# Shaping a minibinder against a plant TIR domain

The target is a TIR domain-containing protein from Brassicaceae: MATLSRPIYRLFINFRGKDIRYGFASHLEAAFKRHNIKFFIDTHEQKGRDLEHLFKRIQEATVALAILSTRYAESKWCLEELTTIMEKAEKEEMVVIPILYKVRPEDVRKQKGVFGKRFRRCIEESTSEQMETWQVALKAVSNKISFTLDYNRLLVNTIYLLKEESNFCYNTKFFGP

The starting binder has 63 residues and three helices: SLKLFAIEVIEAYQGFMKKVDEWFKKNGLDEEDDENEIFKSEEGEKIVFDFIESLVEILQKHQ

A model of the two together, with the target as the first chain:
């Protein structure tokens, strides 16, 4: 273990899928339990009753998988979770992996397209403070998306070059996992 | 590394969602249909199980 192998990932899965979360979440939970992988996914059974417990679970996580779909912005709950996740990522206490499904980074950043339409409906019944907080979080995650898209192409090329040539990875050696 | 871990997760998820989209199209479904339709068939469940197994492998590789 690198100094105790504390990258036993405690995964927080942030997504919007109406009933899929019961089927997907139960299958994921069974597989992760079989392999002793620690994770958390909000299954609605913890809704509202325990916001402090939810935020504590996010604070315990080291990786967040943020799955942004066209219906994601309909959920005030997803947006509140994202806000907490991105605040922790700003403190370098969490790695955020944004995954876009049928949504472009510019739709998230500037609330455009179908994503933006659904976001605007969500904020009609929200305070100005909530709207601003969620927009900051959406901009922050879109910065990760833009970096990830360009970086993915670059990183794949870099990995290929490192496998073909002697590696020149001084910075990667100092910041191991 | 975290960079390689992130790439592998992103690629696994993108491949998964491509298969989900193909399954929906093959079965005459679209984005407006219940996402849980995929769990009502063995083929659909296998797509989900394969993705979950890929996530497990990636997590264990980068532990």
């Amino acid at each position: 273990m690198a100094t105790l192998s504390r990258p036993i990932y405690r995964l927080f899965i942030n997504f919007r899928g109406k009933d899929i979360r019961y089927g997907f979440a139960s299958h994921l939970e069974a597989a992760f339990k079989r392999h002793n992988i620690k994770f958390f996914i909000d299954t609605h059974e913890q809704k509202g009753r325990d916001l402090e417990h939810l935020f504590k679970r996010i604070q315990e996580a080291t990786v967040a998988l943020a799955i942004l779909s066209t219906r994601y912005a309909e959920s005030k709950w997803c947006l509140e979770e994202l806000t907490t996740i991105m605040e922790k990522a700003e403190k370098e206490e969490m790695v955020v992996i944004p995954i876009l499904y049928k949504v472009r980074p510019e739709d998230v950043r500037k609330q455009k397209g179908v994503f933006g339409k659904r976001f605007r409906r969500c904020i009609e019944e929200s305070t100005s403070e909530q709207m601003e907080t969620w927009q900051v979080a959406l901009k922050a995650v879109s910065n990760k998306i833009s970096f990830t898209l360009d970086y993915n192409r670059l990183l794949v090329n870099t990995i290929y070059l490192l496998k073909e040539e002697s590696n020149f990875c001084y910075n990667t050696k100092f910041f191991g996992p | 590394s975290l960079k390689l871990f992130a790439i592998e997760v992103i690629e696994a998820y993108q491949g998964f969602m491509k298969k989900v989209d193909e399954w929906f199209k093959k079965n005459g479904l679209d984005e407006e249909d219940d996402e849980n339709e995929i769990f009502k068939s063995e083929e659909g469940e296998k797509i989900v199980f394969d993705f979950i197994e890929s996530l497990v492998e990636i997590l264990q590789k980068h532990q």

The target site includes nonpolar strand residues such as Val63, Ile97 and Ile99, a helical face running from Phe24 to His35, and a more polar region around Thr70 and Lys102. All structures and binding effects described here come from computational prediction, not from experiments.

Each step changes the binder and compares it with the reference, the best design so far. Numbered three-letter names denote target residues unless marked as the binder's.

## The helical faces

Problem: What follows from changing isoleucine 7 to valine in helix 1 and glutamine 60 to phenylalanine in helix 3?

Solution: Predicted binding is reduced, so the start remains the reference. The isoleucine lies against target Asn152 and Leu155, and the glutamine hydrogen-bonds to His35. Valine is shorter and phenylalanine lacks the amide, but the variant cannot be placed reliably, leaving the cause uncertain.

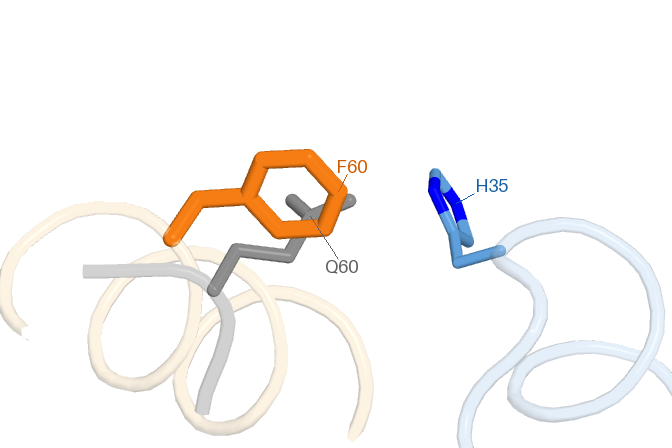
Glutamine 60 to phenylalanine near target His35, overlaid on the reference pose, with the old side chain gray, the new one orange and the target blue. Here and below, any dashes link polar atoms that lie close in one sampled model; the text follows the consensus of the predictions, so the two can differ.

Problem: How does the binder fare with phenylalanine 5 to leucine in helix 1 and leucine 59 to phenylalanine in helix 3?

Solution: Predicted binding is greatly improved, and this becomes the reference. Position 5 still touches Val63 and Ile97. The new ring at 59 keeps Phe32 and Ile37 and reaches Tyr9 and Leu11, while its backbone hydrogen-bonds to Tyr9. Fuller nonpolar packing may outweigh the hydrogen bonds lost by binder Gln60 and His62, though neither change can be credited alone.

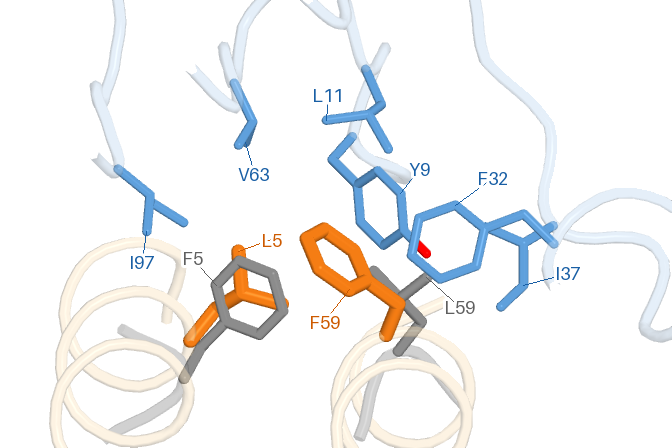
Leucine 59 to phenylalanine and phenylalanine 5 to leucine, with target Tyr9, Leu11, Phe32 and Ile97.

Problem: What about phenylalanine 39 to isoleucine in helix 2, with phenylalanine 59 to methionine?

Solution: Predicted binding is far weaker, and the pair is dropped. It removes one ring from Gly23 and His27 and another from the patch around Phe32. With no dependable model of the new complex, contacts cannot explain the size of the loss.

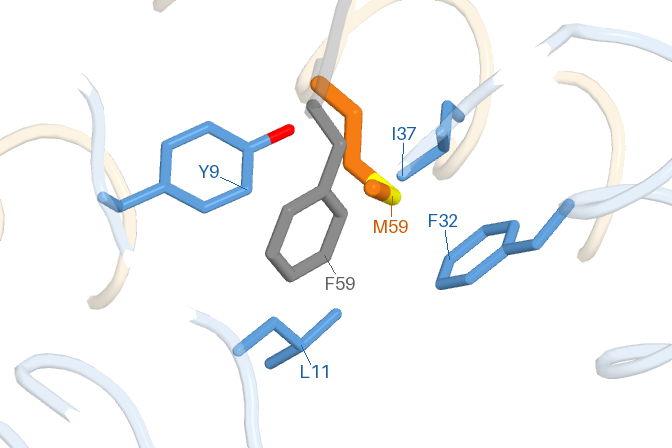
Phenylalanine 59 to methionine, overlaid on the reference pose, with target Tyr9, Leu11, Phe32 and Ile37.

Problem: What is the effect of leucine 2 to asparagine in helix 1 and glutamate 32 to methionine in the loop?

Solution: The pair is expected to reduce affinity and is not kept. Position 2 retains Val63 and Val95 but loses Tyr9 and Thr62, while position 32 touches Val114 either way. An amide probably suits this largely nonpolar patch less well than leucine.

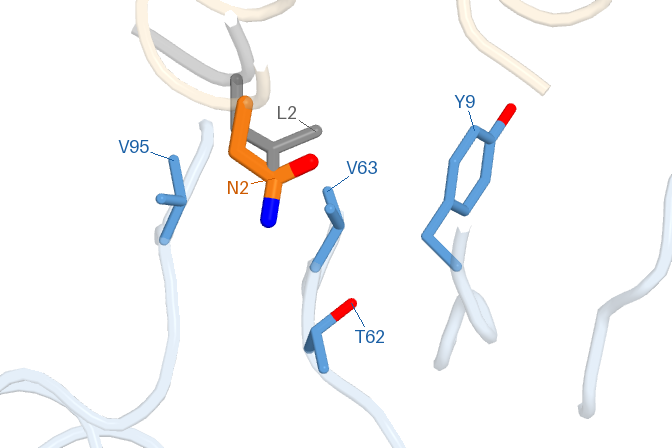
Leucine 2 to asparagine, with target Tyr9, Thr62, Val63 and Val95.

Problem: What happens with tyrosine 13 to asparagine in helix 1 and phenylalanine 49 to serine in helix 3?

Solution: Predicted binding is stronger, and both changes enter the reference. Asparagine gives up Ile145 but preserves the Ile99 contact and the hydrogen bond to the Leu100 backbone. Position 49 leaves His27. Binder Val9 and Val20 now reach target Ile99 and Tyr101, respectively, so the smaller side chains may together let helix 1 settle better.

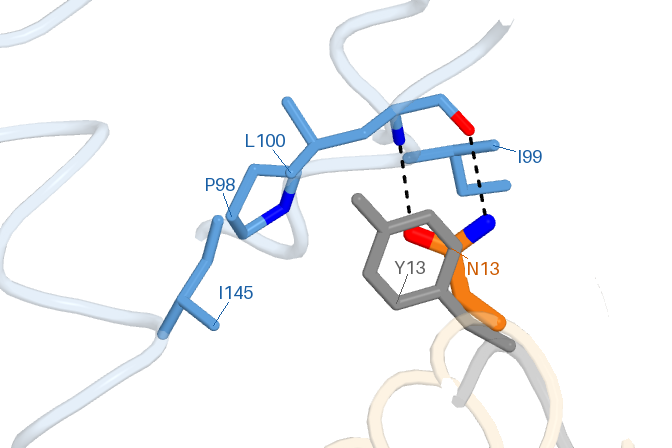
Tyrosine 13 to asparagine, with target Pro98, Ile99, Leu100 and Ile145.

Problem: How does helix 3 respond to valine 56 to threonine and phenylalanine 59 to leucine?

Solution: Predicted binding is essentially unchanged, and the reference stays. Threonine loses Ala31 and Phe32, and leucine loses Leu11 and Leu65. Both still touch Ile37, and the backbone bond to Tyr9 survives, which may be enough.

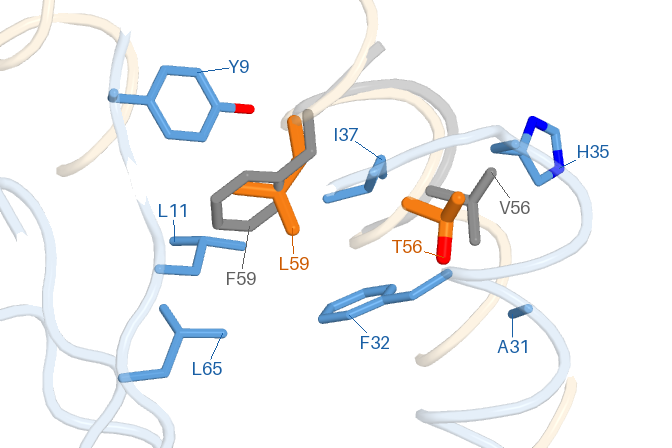
Phenylalanine 59 to leucine and valine 56 to threonine, with target Tyr9, Phe32, His35 and Ile37.

Problem: What comes of aspartate 30 to glutamate in the loop, with glutamine 60 to phenylalanine?

Solution: Expected affinity is about the same, so neither is kept. Position 30 bonds to Lys102 through its backbone, which either acid can supply. Position 60 rests on Ile37 as amide or ring.

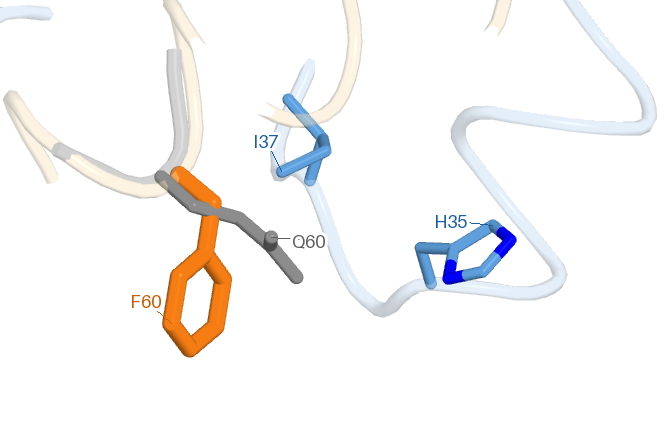
Glutamine 60 to phenylalanine, with target His35 and Ile37.

Problem: What do valine 9 to methionine and glutamine 14 to valine do in helix 1?

Solution: They leave predicted binding much as it is, and the reference holds. Methionine keeps Ile97 but loses Ile99, and valine touches Leu149 as glutamine does. Gains elsewhere, including a salt bridge from binder Glu53 to target Arg34, may offset lost packing.

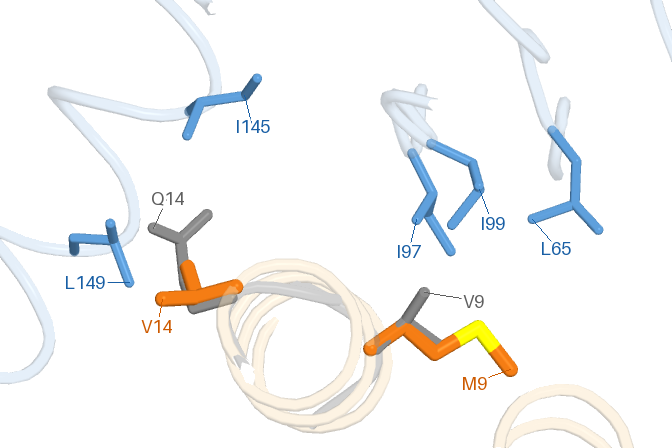
Valine 9 to methionine and glutamine 14 to valine, with target Ile97, Ile99 and Leu149.

## The acidic loop and neighbouring helices

Problem: What results from glutamate 31 to tyrosine in the loop and glutamate 35 to leucine in helix 2?

Solution: The pair is predicted to weaken binding and is set aside. Both new side chains touch Lys102, but position 35 loses its hydrogen bonds to Thr70 and Tyr101, and position 31 its backbone bond to Lys102. This polar network seems to be worth more than relief from the like charges of Asp19 and Asp107.

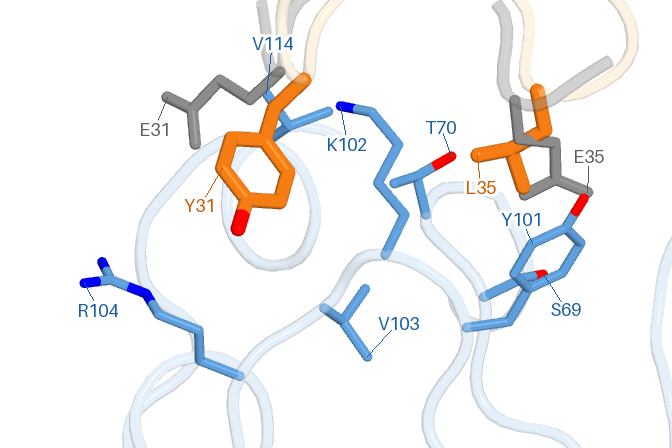
Glutamate 35 to leucine and glutamate 31 to tyrosine, with target Thr70, Tyr101 and Lys102.

Problem: Where do aspartate 30 to glutamine and valine 56 to methionine lead?

Solution: Predicted binding hardly moves, and the reference stands. Position 30 loses its backbone bond and only grazes Lys102, while methionine keeps Ala31, Phe32 and His35 but not Ile37. New polar contacts from binder Glu53 to target Arg34 and His35 may compensate.

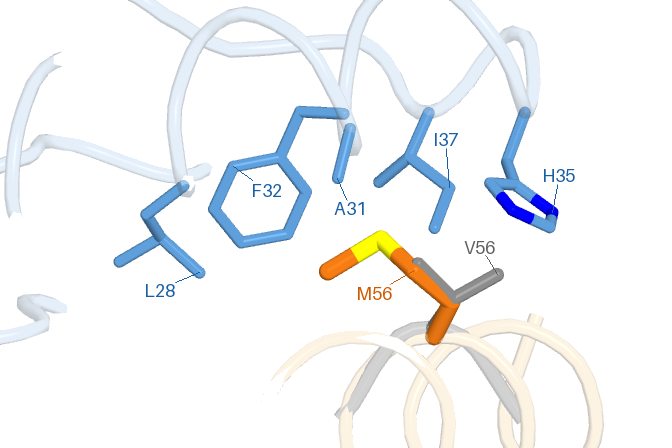
Valine 56 to methionine, with target Ala31, Phe32, His35 and Ile37.

Problem: How does helix 2 take asparagine 36 to tyrosine and phenylalanine 39 to serine?

Solution: Modelled affinity stays about level, and neither is adopted. Position 36 still touches Tyr22, whereas serine gives up the ring's contacts with target Gly23, Phe24 and His27. The contacts do not explain why this costs so little.

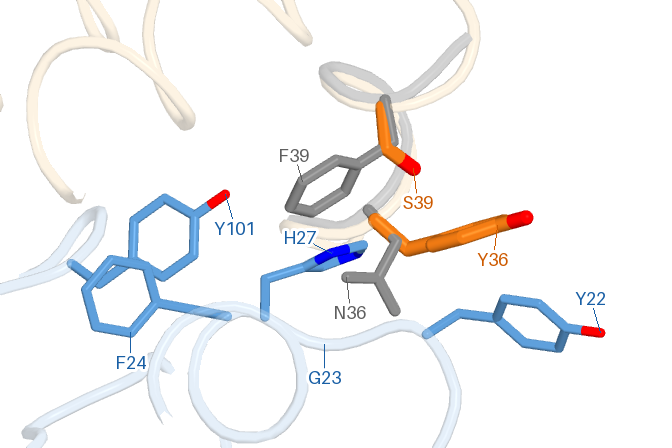
Phenylalanine 39 to serine and asparagine 36 to tyrosine, with target Tyr22, Gly23, Phe24 and His27.

Problem: What if the changes are glutamate 31 to aspartate and glutamate 35 to aspartate?

Solution: Predicted binding is effectively unchanged, so the glutamates stay. Position 31 trades its Lys102 backbone bond for a salt bridge to Arg104. Position 35 still hydrogen-bonds to Thr70 and Tyr101 and now pairs with the charge of Lys102. Either length of acid appears to serve.

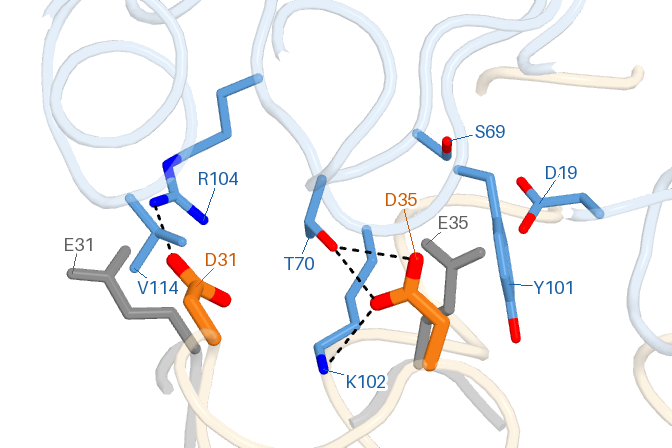
Glutamate 35 to aspartate and glutamate 31 to aspartate, with target Thr70, Lys102 and Arg104.

## Along helices 1 and 3

Problem: Near the binder's amino terminus, what do lysine 3 to leucine and leucine 4 to glutamine bring?

Solution: No real shift in binding is predicted, and the reference remains. Neither original residue has a lasting target contact. The new leucine reaches Tyr151 to little apparent effect, and the glutamine finds no partner.

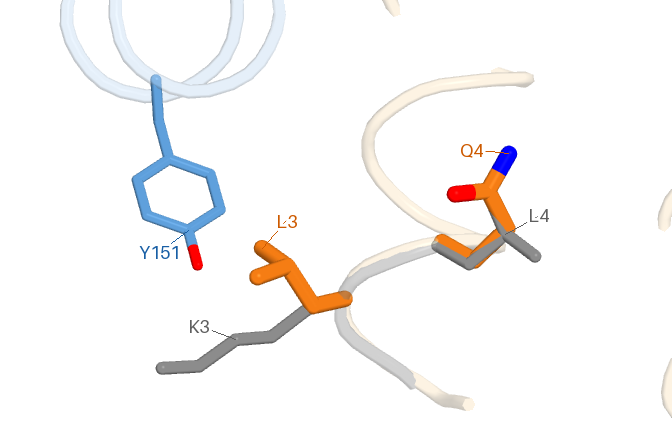
Lysine 3 to leucine and leucine 4 to glutamine, with target Tyr151.

Problem: How do methionine 17 to glutamate in helix 1 and glutamate 53 to leucine in helix 3 compare with the reference?

Solution: Expected affinity is similar, and neither carries forward. Glutamate touches Leu100 as methionine does, perhaps through its methylene groups. Position 53 goes from no regular contact to merely brushing His35.

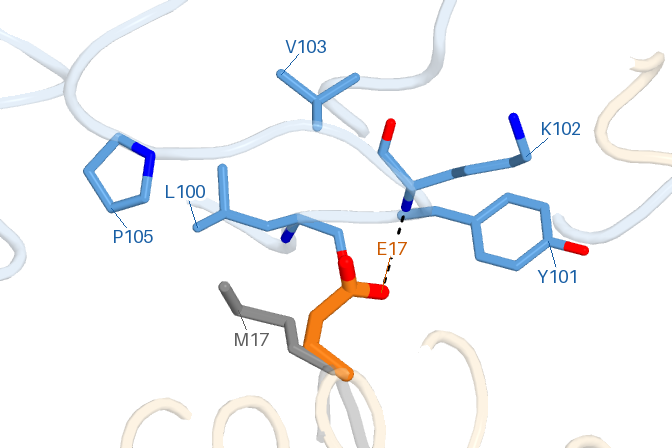
Methionine 17 to glutamate, with target Leu100, Tyr101 and Lys102.

Problem: What follows from phenylalanine 16 to methionine in helix 1, with phenylalanine 59 to valine?

Solution: Predicted binding is roughly unchanged, leaving the reference in place. Methionine keeps target Phe24 but loses Tyr101, and valine retains only Ile37 and the backbone bond to Tyr9. Added packing by binder Met17 and Leu55 may make up the difference.

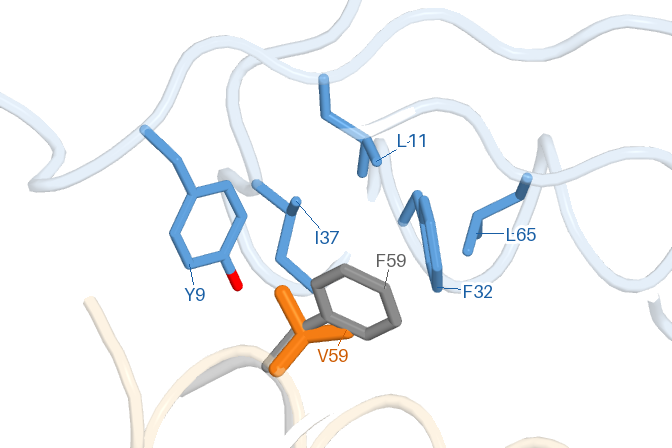
Phenylalanine 59 to valine, with target Tyr9, Leu11, Phe32, Ile37 and Leu65.

Problem: And valine 20 to tryptophan in helix 1, with phenylalanine 59 to aspartate?

Solution: This pair is expected to reduce affinity and is dropped. Tryptophan adds Lys102 to the existing Tyr101 contact, but aspartate touches only Ile37 and loses the Tyr9 bond. A charge in this nonpolar patch is a plausible cause, though it is not tested alone.

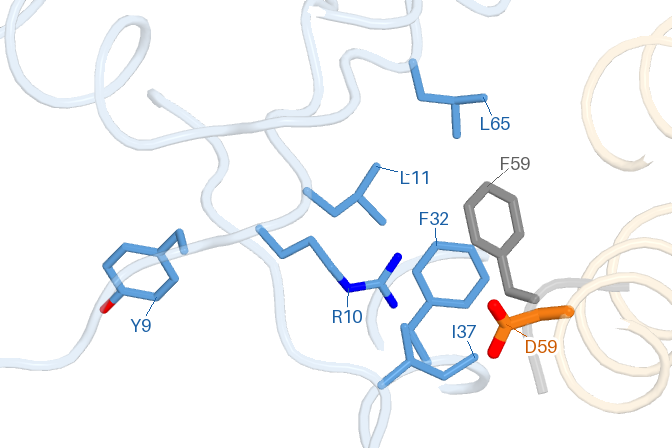
Phenylalanine 59 to aspartate, with target Tyr9, Leu11, Phe32 and Ile37.

Problem: What is the effect of phenylalanine 24 to proline in helix 1 and valine 48 to threonine in helix 3?

Solution: Predicted binding is weaker, so the reference is retained. Proline loses the ring's contact with Lys102, while threonine, like valine, touches target Phe24. Binder Phe16, Val20 and Asp30 also lose contacts, suggesting that proline may disturb the helix.

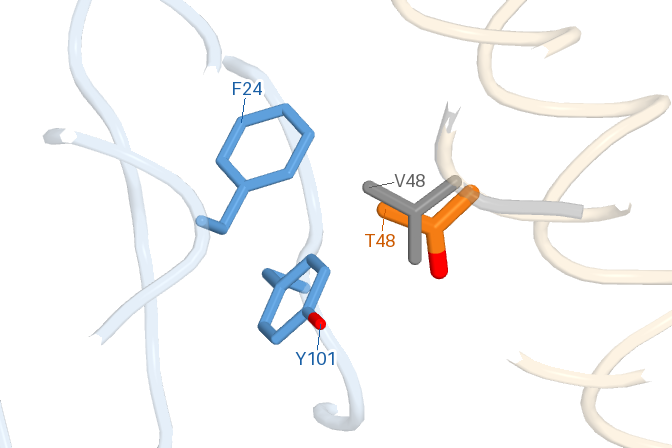
Valine 48 to threonine, with target Phe24 and Tyr101.

## The whole interface

The best design comes from step 5 and is predicted to bind far more strongly than the start. It carries binder Leu5, Asn13, Ser49 and Phe59: SLKLLAIEVIEANQGFMKKVDEWFKKNGLDEEDDENEIFKSEEGEKIVSDFIESLVEIFQKHQ

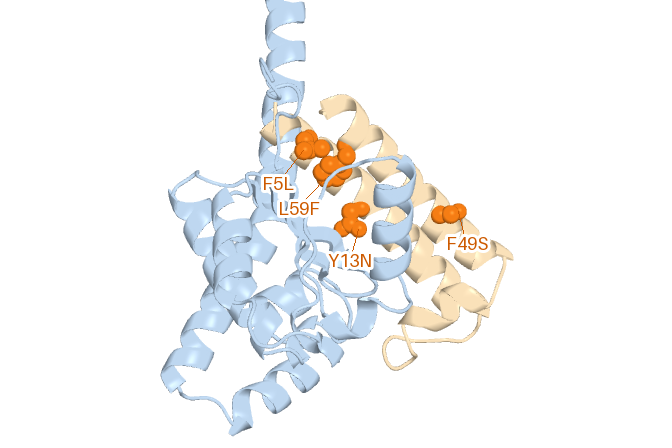
The final complex, with the target pale blue, the binder pale orange and side chains that differ from the start as orange spheres.

The predictions favor nonpolar side chains at binder positions 2, 5, 6 and 9 over the target's strands, at 7 and 10 near Thr148, and at 48, 51, 52 and 55 along the face from target Phe24 to Phe32. At 59, phenylalanine packs most widely, although leucine and valine are tolerated in the pairs tried. More bulk is not always useful: a hydrogen-bonding asparagine at 13 with a small serine at 49 is preferred to two aromatic rings. Near Thr70 and Lys102, the models favor acids of either length at binder positions 31 and 35.

Because the changes come in pairs, the cautions are inferences. The predictions argue against an amide at binder position 2, proline at 24, aspartate at 59, and hydrophobic replacements for both acids at 31 and 35. They also disfavor valine at 7 with phenylalanine at 60 and, most strongly, isoleucine at 39 with methionine at 59.